# Mutating a minibinder against a PqqD family protein

The target was a PqqD family protein from Bacteroidales, possibly a single domain of it.

Target sequence: MRIRKGFKVQFVGGENIILLQGTYGVDTTKIVSFNDTSLLLWRIYENKEFTSEEIAETLVDEFDIEKELAIKDAVNWIDILIRNRLIEQ

The starting design was a 93-residue minibinder: QRESFLDDLFVENIPPGSKPQRERNRRIAINLMKRLGIKDIEKAFETKEKFKEQLKKISEEGSISDELLDRIAMIIFIRALRRALAAKEAAQQ

Folding the sequences together gives this model.
């Protein structure tokens, strides 16, 4: 899977933000705000293919957390991005 | 056993705006600014205008209307004021 291209992350008002426009003429906008850890994952993976296992390994390597917790967090992080159409499979 | 290490992404849907909603959001921002001890309200709204200008830079092809950008900037401004107020109240405890 990979993160879809064309999103610009900007630091605004103390937040790391992207704006998501509605598709097919729906004027619905979403604010997606990244904390520092989520932004790190986004920056590492925004230009390459990845699996949930690779994200979990990055979390273990960067933050020295238990593998089971890293797997749970990686799966949840990916799920949120998929639900908001930020990942293409 | 911890529930999560990685905080969730924050996602907020922004519906089409209305005059009553814009007036309510302005009143909310003013109330938060007063609770923070901010005295020059109009000068503080210059920060919101700065946020709006930053948002224009990430708006693809100018596809987002000026009204929508203004509403988004106000939402971000209110969230920043709430964070500042929470930090002030925590420091007083």
């Amino acid at each position: 899977m990979r993160i879809r291209k064309g999103f610009k992350v900007q630091f605004v008002g103390g937040e790391n933000i992207i704006l998501l426009q509605g598709t097919y003429g729906v004027d619905t906008t979403k604010i997606v705000s990244f904390n520092d850890t989520s932004l790190l994952l986004w920056r590492i993976y925004e230009n390459k293919e990845f699996t949930s296992e690779e994200i979990a390994e990055t979390l273990v390597d960067e933050f020295d957390i238990e593998k089971e917790l890293a797997i749970k967090d990686a799966v949840n992080w990916i799920d949120i991005l998929i639900r908001n159409r930020l990942i293409e499979q | 056993q911890r529930e999560s290490f990685l905080d969730d992404l924050f996602v907020e849907n922004i519906p089409p705006g209305s005059k009553p909603q814009r007036e309510r959001n302005r009143r909310i921002a003013i109330n938060l600014m007063k609770r923070l001890g901010i005295k020059d309200i109009e000068k503080a709204f210059e920060t919101k205008e700065k946020f709006k200008e930053q948002l224009k830079k990430i708006s693809e092809e100018g596809s987002i209307s000026d009204e929508l950008l203004d509403r988004i900037a106000m939402i971000i401004f209110i969230r920043a004021l709430r964070r500042a107020l929470a930090a002030k109240e925590a420091a007083q405890q």

The site on the target comprised a strand edge from Thr29 to Ser33, an adjoining helical surface including Thr37, Asp73, Trp77 and Ile80, and a strand face bearing Val12, Ile17 and Leu19. Every structure and every change in binding described here came from computation, not experiment. Each variant was made from, and compared with, the best design so far, termed the working design.

## 1. R2L/Q54L/R83T

In the starting binder, Arg2 lay against target Leu69 and Gln54 against target Val12, while Arg83 bonded to the target's Gly13 backbone and Glu15. The variant ranked far worse. It had no reliable pose, so no single mutation could be blamed.

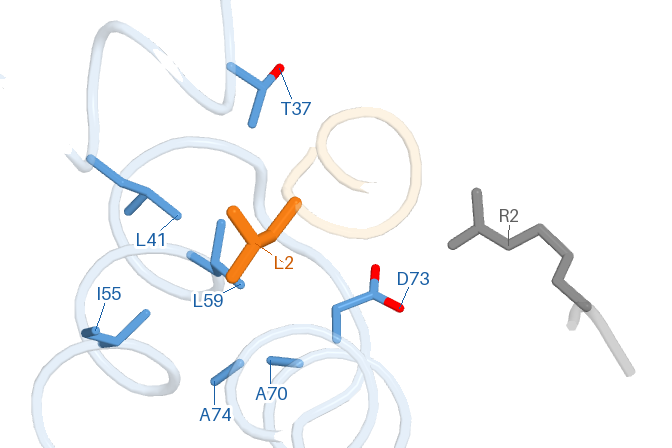
R2L overlaid on the earlier pose near Thr37, Leu59 and Asp73, with the old side chain gray, the new orange and target residues blue. Here and below, any dashes link polar atoms that lie close in one sampled model; only those that persist from model to model count as bonds in the text.

## 2. L55W/E60D/I76P

Binder Leu55 and Ile76 covered target Val12, reaching Leu19 and Ile17 respectively; Glu60 had no lasting contact. The ranking fell steeply, and no dependable pose emerged. Proline may have disrupted the third helix, or tryptophan crowded the strand face.

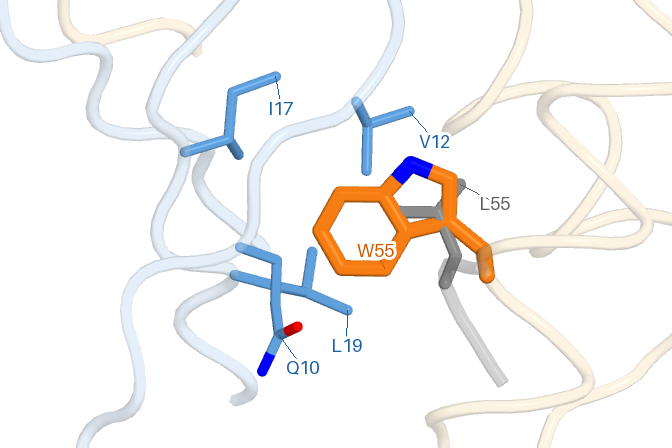
L55W beside target Val12, Ile17 and Leu19.

## 3. S4Q/D8F/N13V

Binder Ser4 hydrogen-bonded to target Asp73, Asn13 rested on target Lys30, and Asp8 had no stable partner. This variant ranked about the same. The new Phe8 met target Ser38 and Trp77, but the loop's hydrogen bonds to Asp73 disappeared, perhaps cancelling the gain.

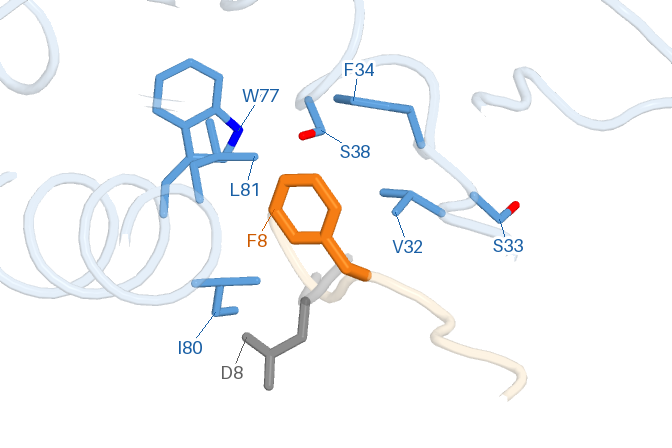
D8F near target Ser38 and Trp77.

## 4. D7Y/V11Y/L55H

Binder Val11 sat among target Lys30, Val32 and Asn84, Leu55 covered target Val12 and Leu19, and Asp7 was free. The result ranked far worse. Despite new hydrogen bonds, Tyr11 lost target Val32 and His55 lost Leu19, suggesting that polar contacts were poor substitutes for close aliphatic packing.

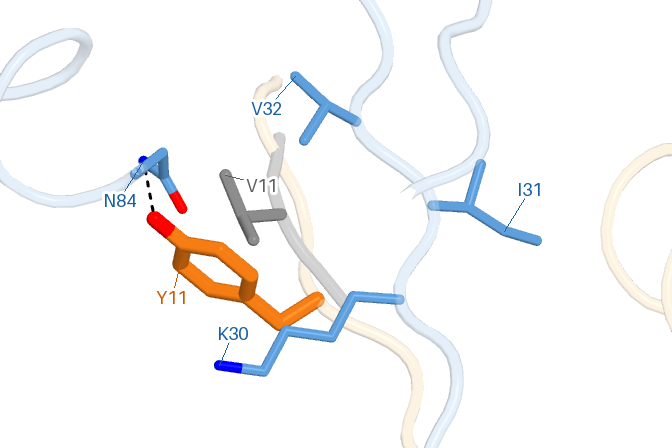
V11Y beside target Lys30, Val32 and Asn84.

## 5. D8A/L9I/N13E

Binder Leu9 nestled against target Phe34, Ile80 and Leu81, Asn13 touched target Lys30, and Asp8 had no partner. The variant ranked better and became the working design. Ile9 additionally reached target Trp77, and the Ala8 backbone bonded to target Asn35 and Ser38. Strand-favoring isoleucine plausibly improved both packing and pairing, although its contribution was not isolated.

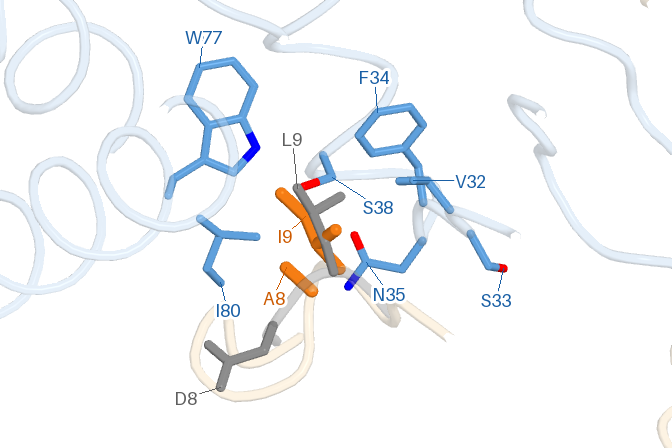
L9I and D8A near target Phe34, Asn35, Ser38 and Trp77.

## 6. E3S/I9L/E12K

Binder Glu3 hydrogen-bonded to target Asn35, Ile9 filled the hydrophobic patch around Trp77, and Glu12 paired with the target's Ile31 backbone. This combination ranked worse. All three interactions vanished, with Leu9 only grazing target Val32 and Ser33, as though the strand had slipped.

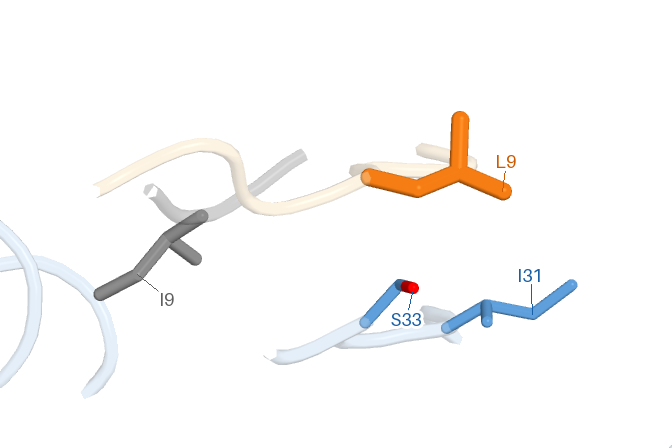
I9L near target Ile31 and Ser33, with the old binder overlaid on the new pose.

## 7. L6E/E12K/E42D

Binder Leu6 brushed target Asp73 and Asn76, Glu12 paired with target Ile31, and Glu42 made no steady contact. The ranking was essentially unchanged. Lys12 kept the backbone bond, which needs no particular side chain, so E12K alone probably did not explain the preceding decline.

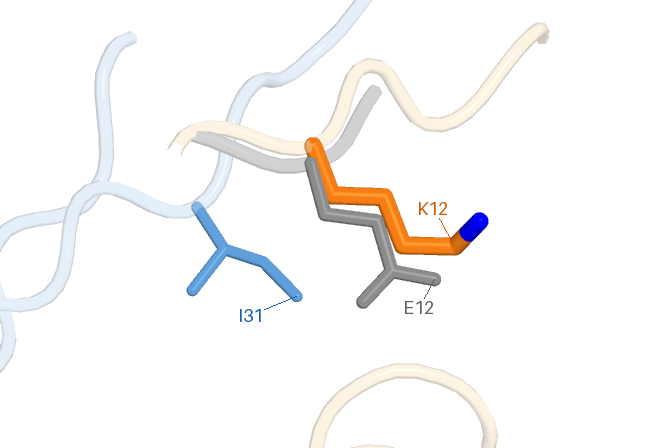
E12K beside target Ile31.

## 8. K57R/I58E/R83N

Binder Lys57 skimmed target Lys8 and Gln10, Ile58 contacted these plus Ile17 and Leu19, and Arg83 held target Gly13 and Glu15. The variant ranked level with the working design. Glu58 formed a salt bridge with target Lys8, possibly offsetting lost packing. Asn83 made no lasting contact, so the arginine appeared dispensable in this setting.

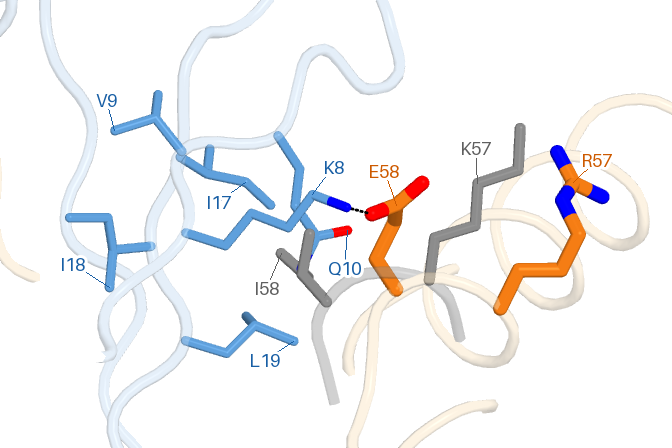
I58E and K57R near target Lys8, Gln10 and Leu19.

## 9. E3Q/Q54M/I76D

Binder Glu3 bonded to target Asn35, while Gln54 and Ile76 flanked target Val12, the latter also touching Ile17. A far worse ranking followed, without a trustworthy pose. Placing aspartate against a hydrophobic surface near target Glu15 was a likely cause.

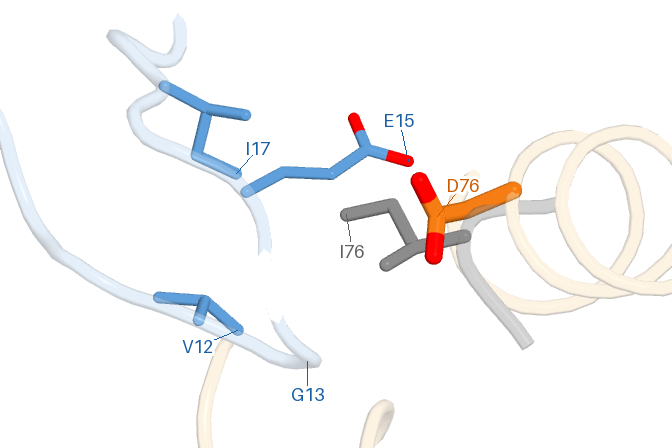
I76D near target Val12, Glu15 and Ile17.

## 10. I9L/V11W/E13D

Along the binder strand, Ile9 occupied the target's Trp77 patch, Val11 met target Lys30, Val32 and Asn84, and Glu13 touched Lys30. The variant ranked worse. Its pose shifted, Leu9 left the patch, and backbone pairing with target Ser33 and Asn35 broke. The strand seemed to fit better with compact, β-branched residues.

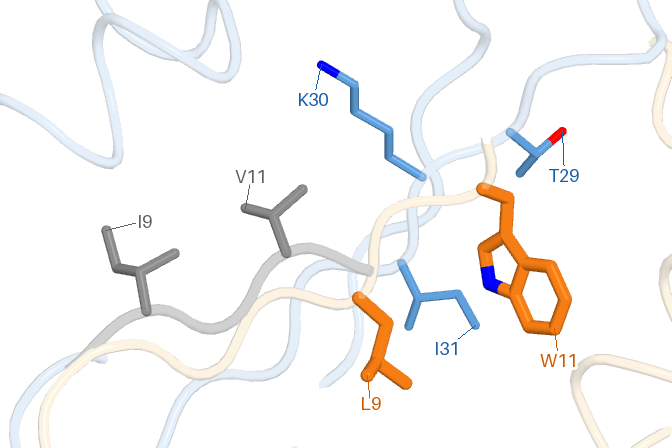
I9L and V11W near target Lys30 and Ile31, with the old binder overlaid on the new pose.

## 11. E3Q/L55R/I75N

Binder Glu3 bonded to target Asn35, Leu55 covered target Val12 and Leu19, and Ile75 lightly touched target Ile31. These mutations ranked far worse. None of the new residues held a contact, and binder Phe51 also lost target Val12. A charged arginine probably suited this nonpolar face poorly.

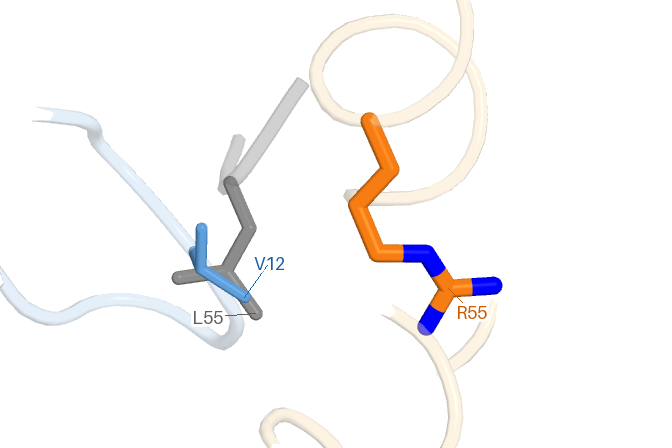
L55R near target Val12, with the old binder overlaid on the new pose.

## 12. R2Y/P15R/L68I

Binder Arg2 and Pro15 now lacked steady contacts, and Leu68 lay on target Thr29. The variant ranked better and was carried forward. Tyr2 settled against target Thr37, Phe63 and Ile65 and hydrogen-bonded to Asp73, Arg15 reached target Thr28, and Ile68 retained Thr29. Tyrosine's ring and hydroxyl suited this mixed surface, making it the likeliest contributor.

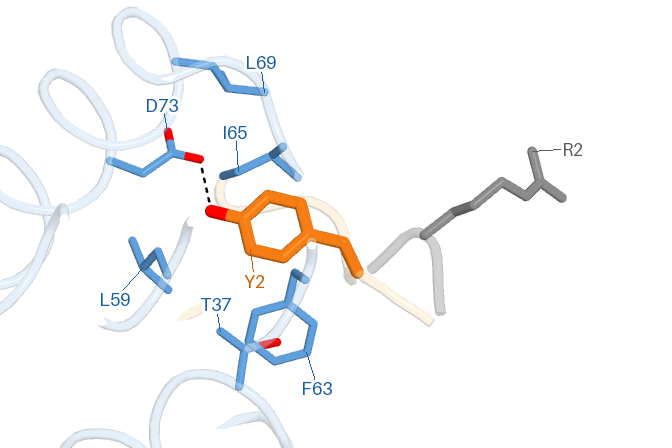
R2Y among target Thr37, Phe63, Ile65 and Asp73.

## 13. Q1N/I14V/P16A

Binder Gln1 grazed target Phe63, Ile14 paired with the target's Thr29 backbone, and Pro16 rested on target Asp27. Ranking better, this variant became the working design. Asn1 and Val14 kept their predecessors' interactions and Ala16 lost its own, so these contacts did not explain the gain.

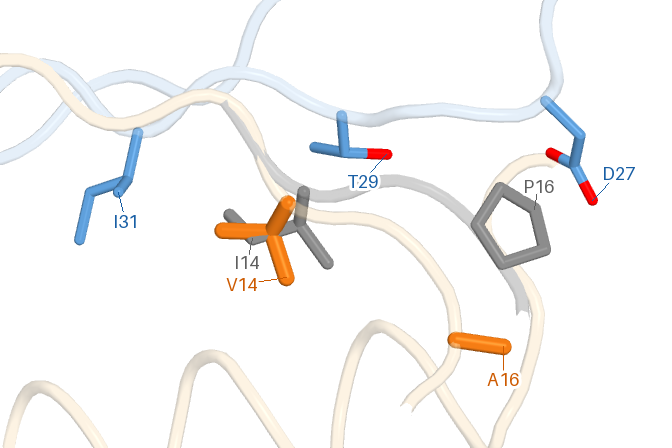
I14V and P16A near target Asp27, Thr29 and Ile31.

## 14. E12K/R24E/I28E

Binder Glu12 paired with target Ile31, whereas Arg24 and Ile28, in the first helix, had no steady target contacts. The ranking scarcely moved. Lys12 again preserved the backbone bond and neither glutamate engaged the target, consistent with tolerant positions.

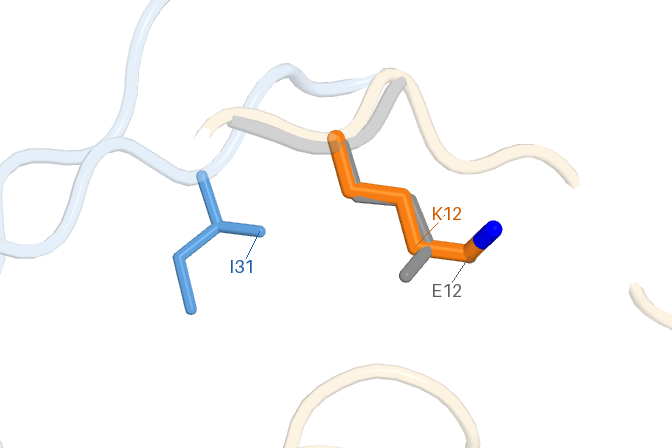
E12K alongside target Ile31.

## 15. E3M/R15E/I58H

Binder Glu3 lay near the like-charged target Asp36, Arg15 skimmed target Asp27 and Thr28, and Ile58 contacted target Gln10 and Leu19. The variant ranked much the same. Met3 leaned on target Asn35, while His58 kept only Gln10; relief of repulsion may have balanced lost packing. Glu15 remained peripheral in the binder, suggesting that its charge mattered little.

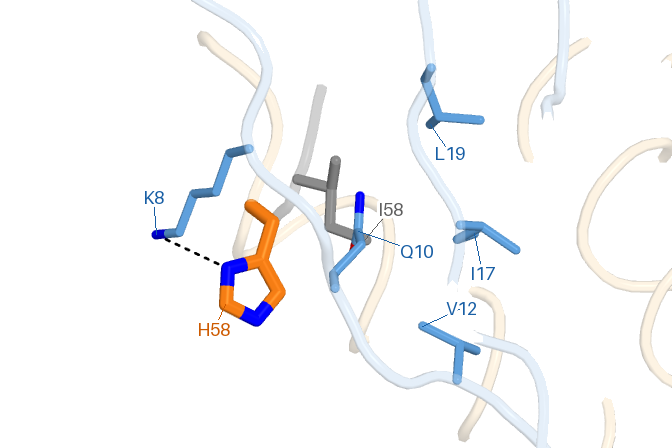
I58H near target Gln10 and Leu19.

## 16. S4L/A8S/I68Y

Binder Ser4 brushed target Asn35, Ala8 paired with its backbone, and Ile68 lay against target Asp27 and Thr28. This set ranked far worse. Leu4 and Ser8 kept those contacts and Tyr68 added backbone hydrogen bonds, but binder Glu13 lost its hold on target Gly22 and Thr23. The bulky ring may have disturbed that loop.

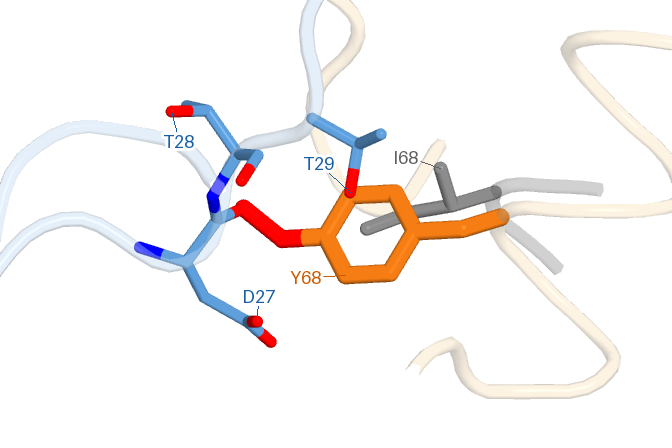
I68Y beside target Asp27, Thr28 and Thr29.

## 17. F5L/L55F/I64G

Binder Phe5 lay against target Thr37, Asp73 and Trp77, while Leu55 and Ile64 shared target Leu19, reaching Val12 and Thr29 respectively. The variant ranked worse. Leu5 and Phe55 both touched more of the target, but Gly64 gave up Leu19 and binder Ile76 lost Gly13, Glu15 and Ile31. Rearranged helix packing may have outweighed the additions.

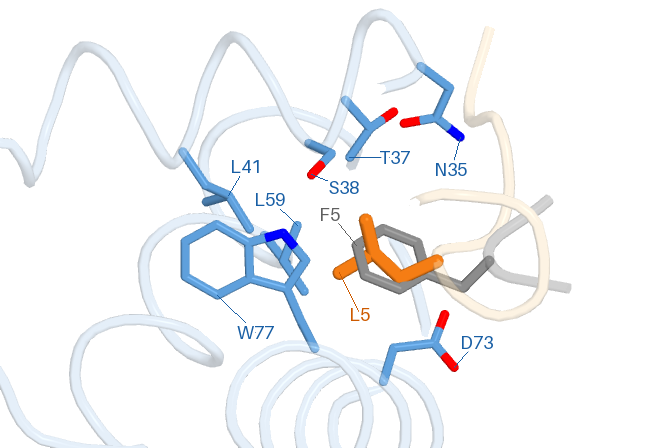
F5L near target Thr37, Leu41, Asp73 and Trp77.

## 18. E3D/E13R/R79Y

Binder Glu3 sat near target Asp36, Glu13 hydrogen-bonded to target Thr23 and Thr28, and Arg79 formed a salt bridge with target Glu15. The outcome was a far worse ranking. Arg13 traded its hydrogen bonds for a bridge to target Asp27, Tyr79 could not pair charges, and binder Ile9 lost Trp77 and Leu81. The new bridge apparently could not compensate for these losses.

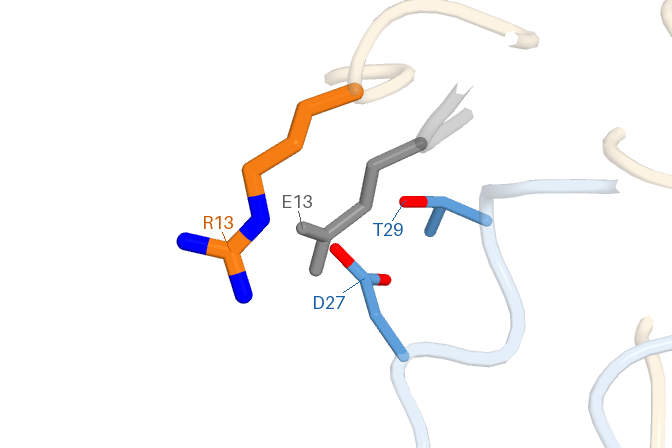
E13R near target Asp27 and Thr29, with the old binder overlaid on the new pose.

## 19. V11W/I64A/I68S

Binder Val11 met target Lys30, Val32 and Asn84, Ile64 covered target Leu19 and Thr29, and Ile68 touched target Asp27 and Thr28. The variant ranked far worse. All three positions lost their packing, and binder Ile9 left Phe34 and Trp77. Tryptophan was probably too large, and alanine and serine too small.

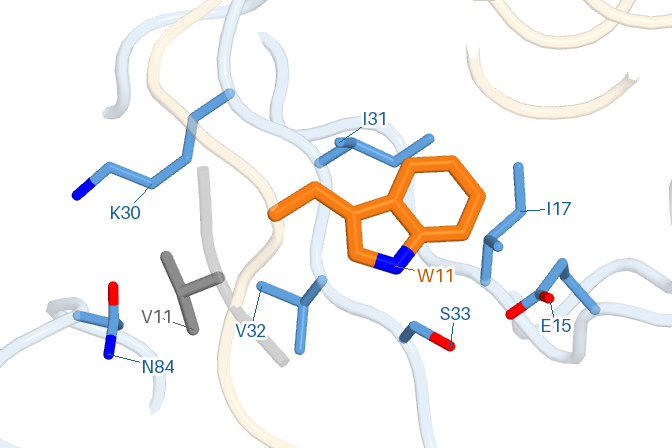
V11W near target Lys30, Ile31, Val32 and Asn84.

## The final design and what the target favored

Variant 13 was the best overall, combining D8A/L9I/N13E, R2Y/P15R/L68I and Q1N/I14V/P16A. It ranked far better than the start, with a confidently predicted interface.

Final sequence: NYESFLDAIFVEEVRAGSKPQRERNRRIAINLMKRLGIKDIEKAFETKEKFKEQLKKISEEGSISDEILDRIAMIIFIRALRRALAAKEAAQQ

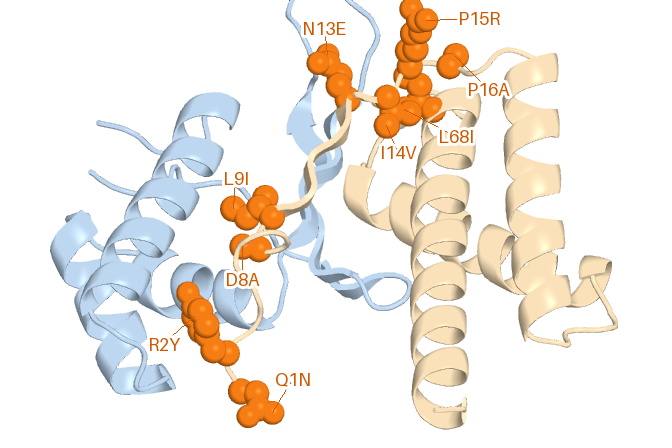
The final complex, with the target pale blue, the binder pale orange and side chains differing from the start as orange spheres.

Because mutations came in groups, preferences for individual residues remained inferences. The predictions favored a binder strand paired with the target backbone from Thr29 to Asn35. It carried isoleucine at position 9 for the patch around target Trp77, compact valine at 11, and glutamate at 13 to hydrogen-bond with target Thr23 and Thr28. Ahead of it, Tyr2 and Phe5 covered the target's helical surface, with the tyrosine bonding to Asp73.

On the target's strand face and adjoining loop, the predictions favored medium-sized aliphatic residues at binder positions 55, 64, 68 and 76, alongside the unchanged Phe51 and Ile72, with Arg79 opposite target Glu15. Binder positions 12, 15, 58 and 83 appeared more tolerant. The changes to avoid were aromatics at 11 or 68, leucine at 9, bulk or charge at 55, proline or aspartate at 76, and very small residues at 64 or 68. New contacts generally did not improve predicted binding when strand pairing or hydrophobic packing was lost.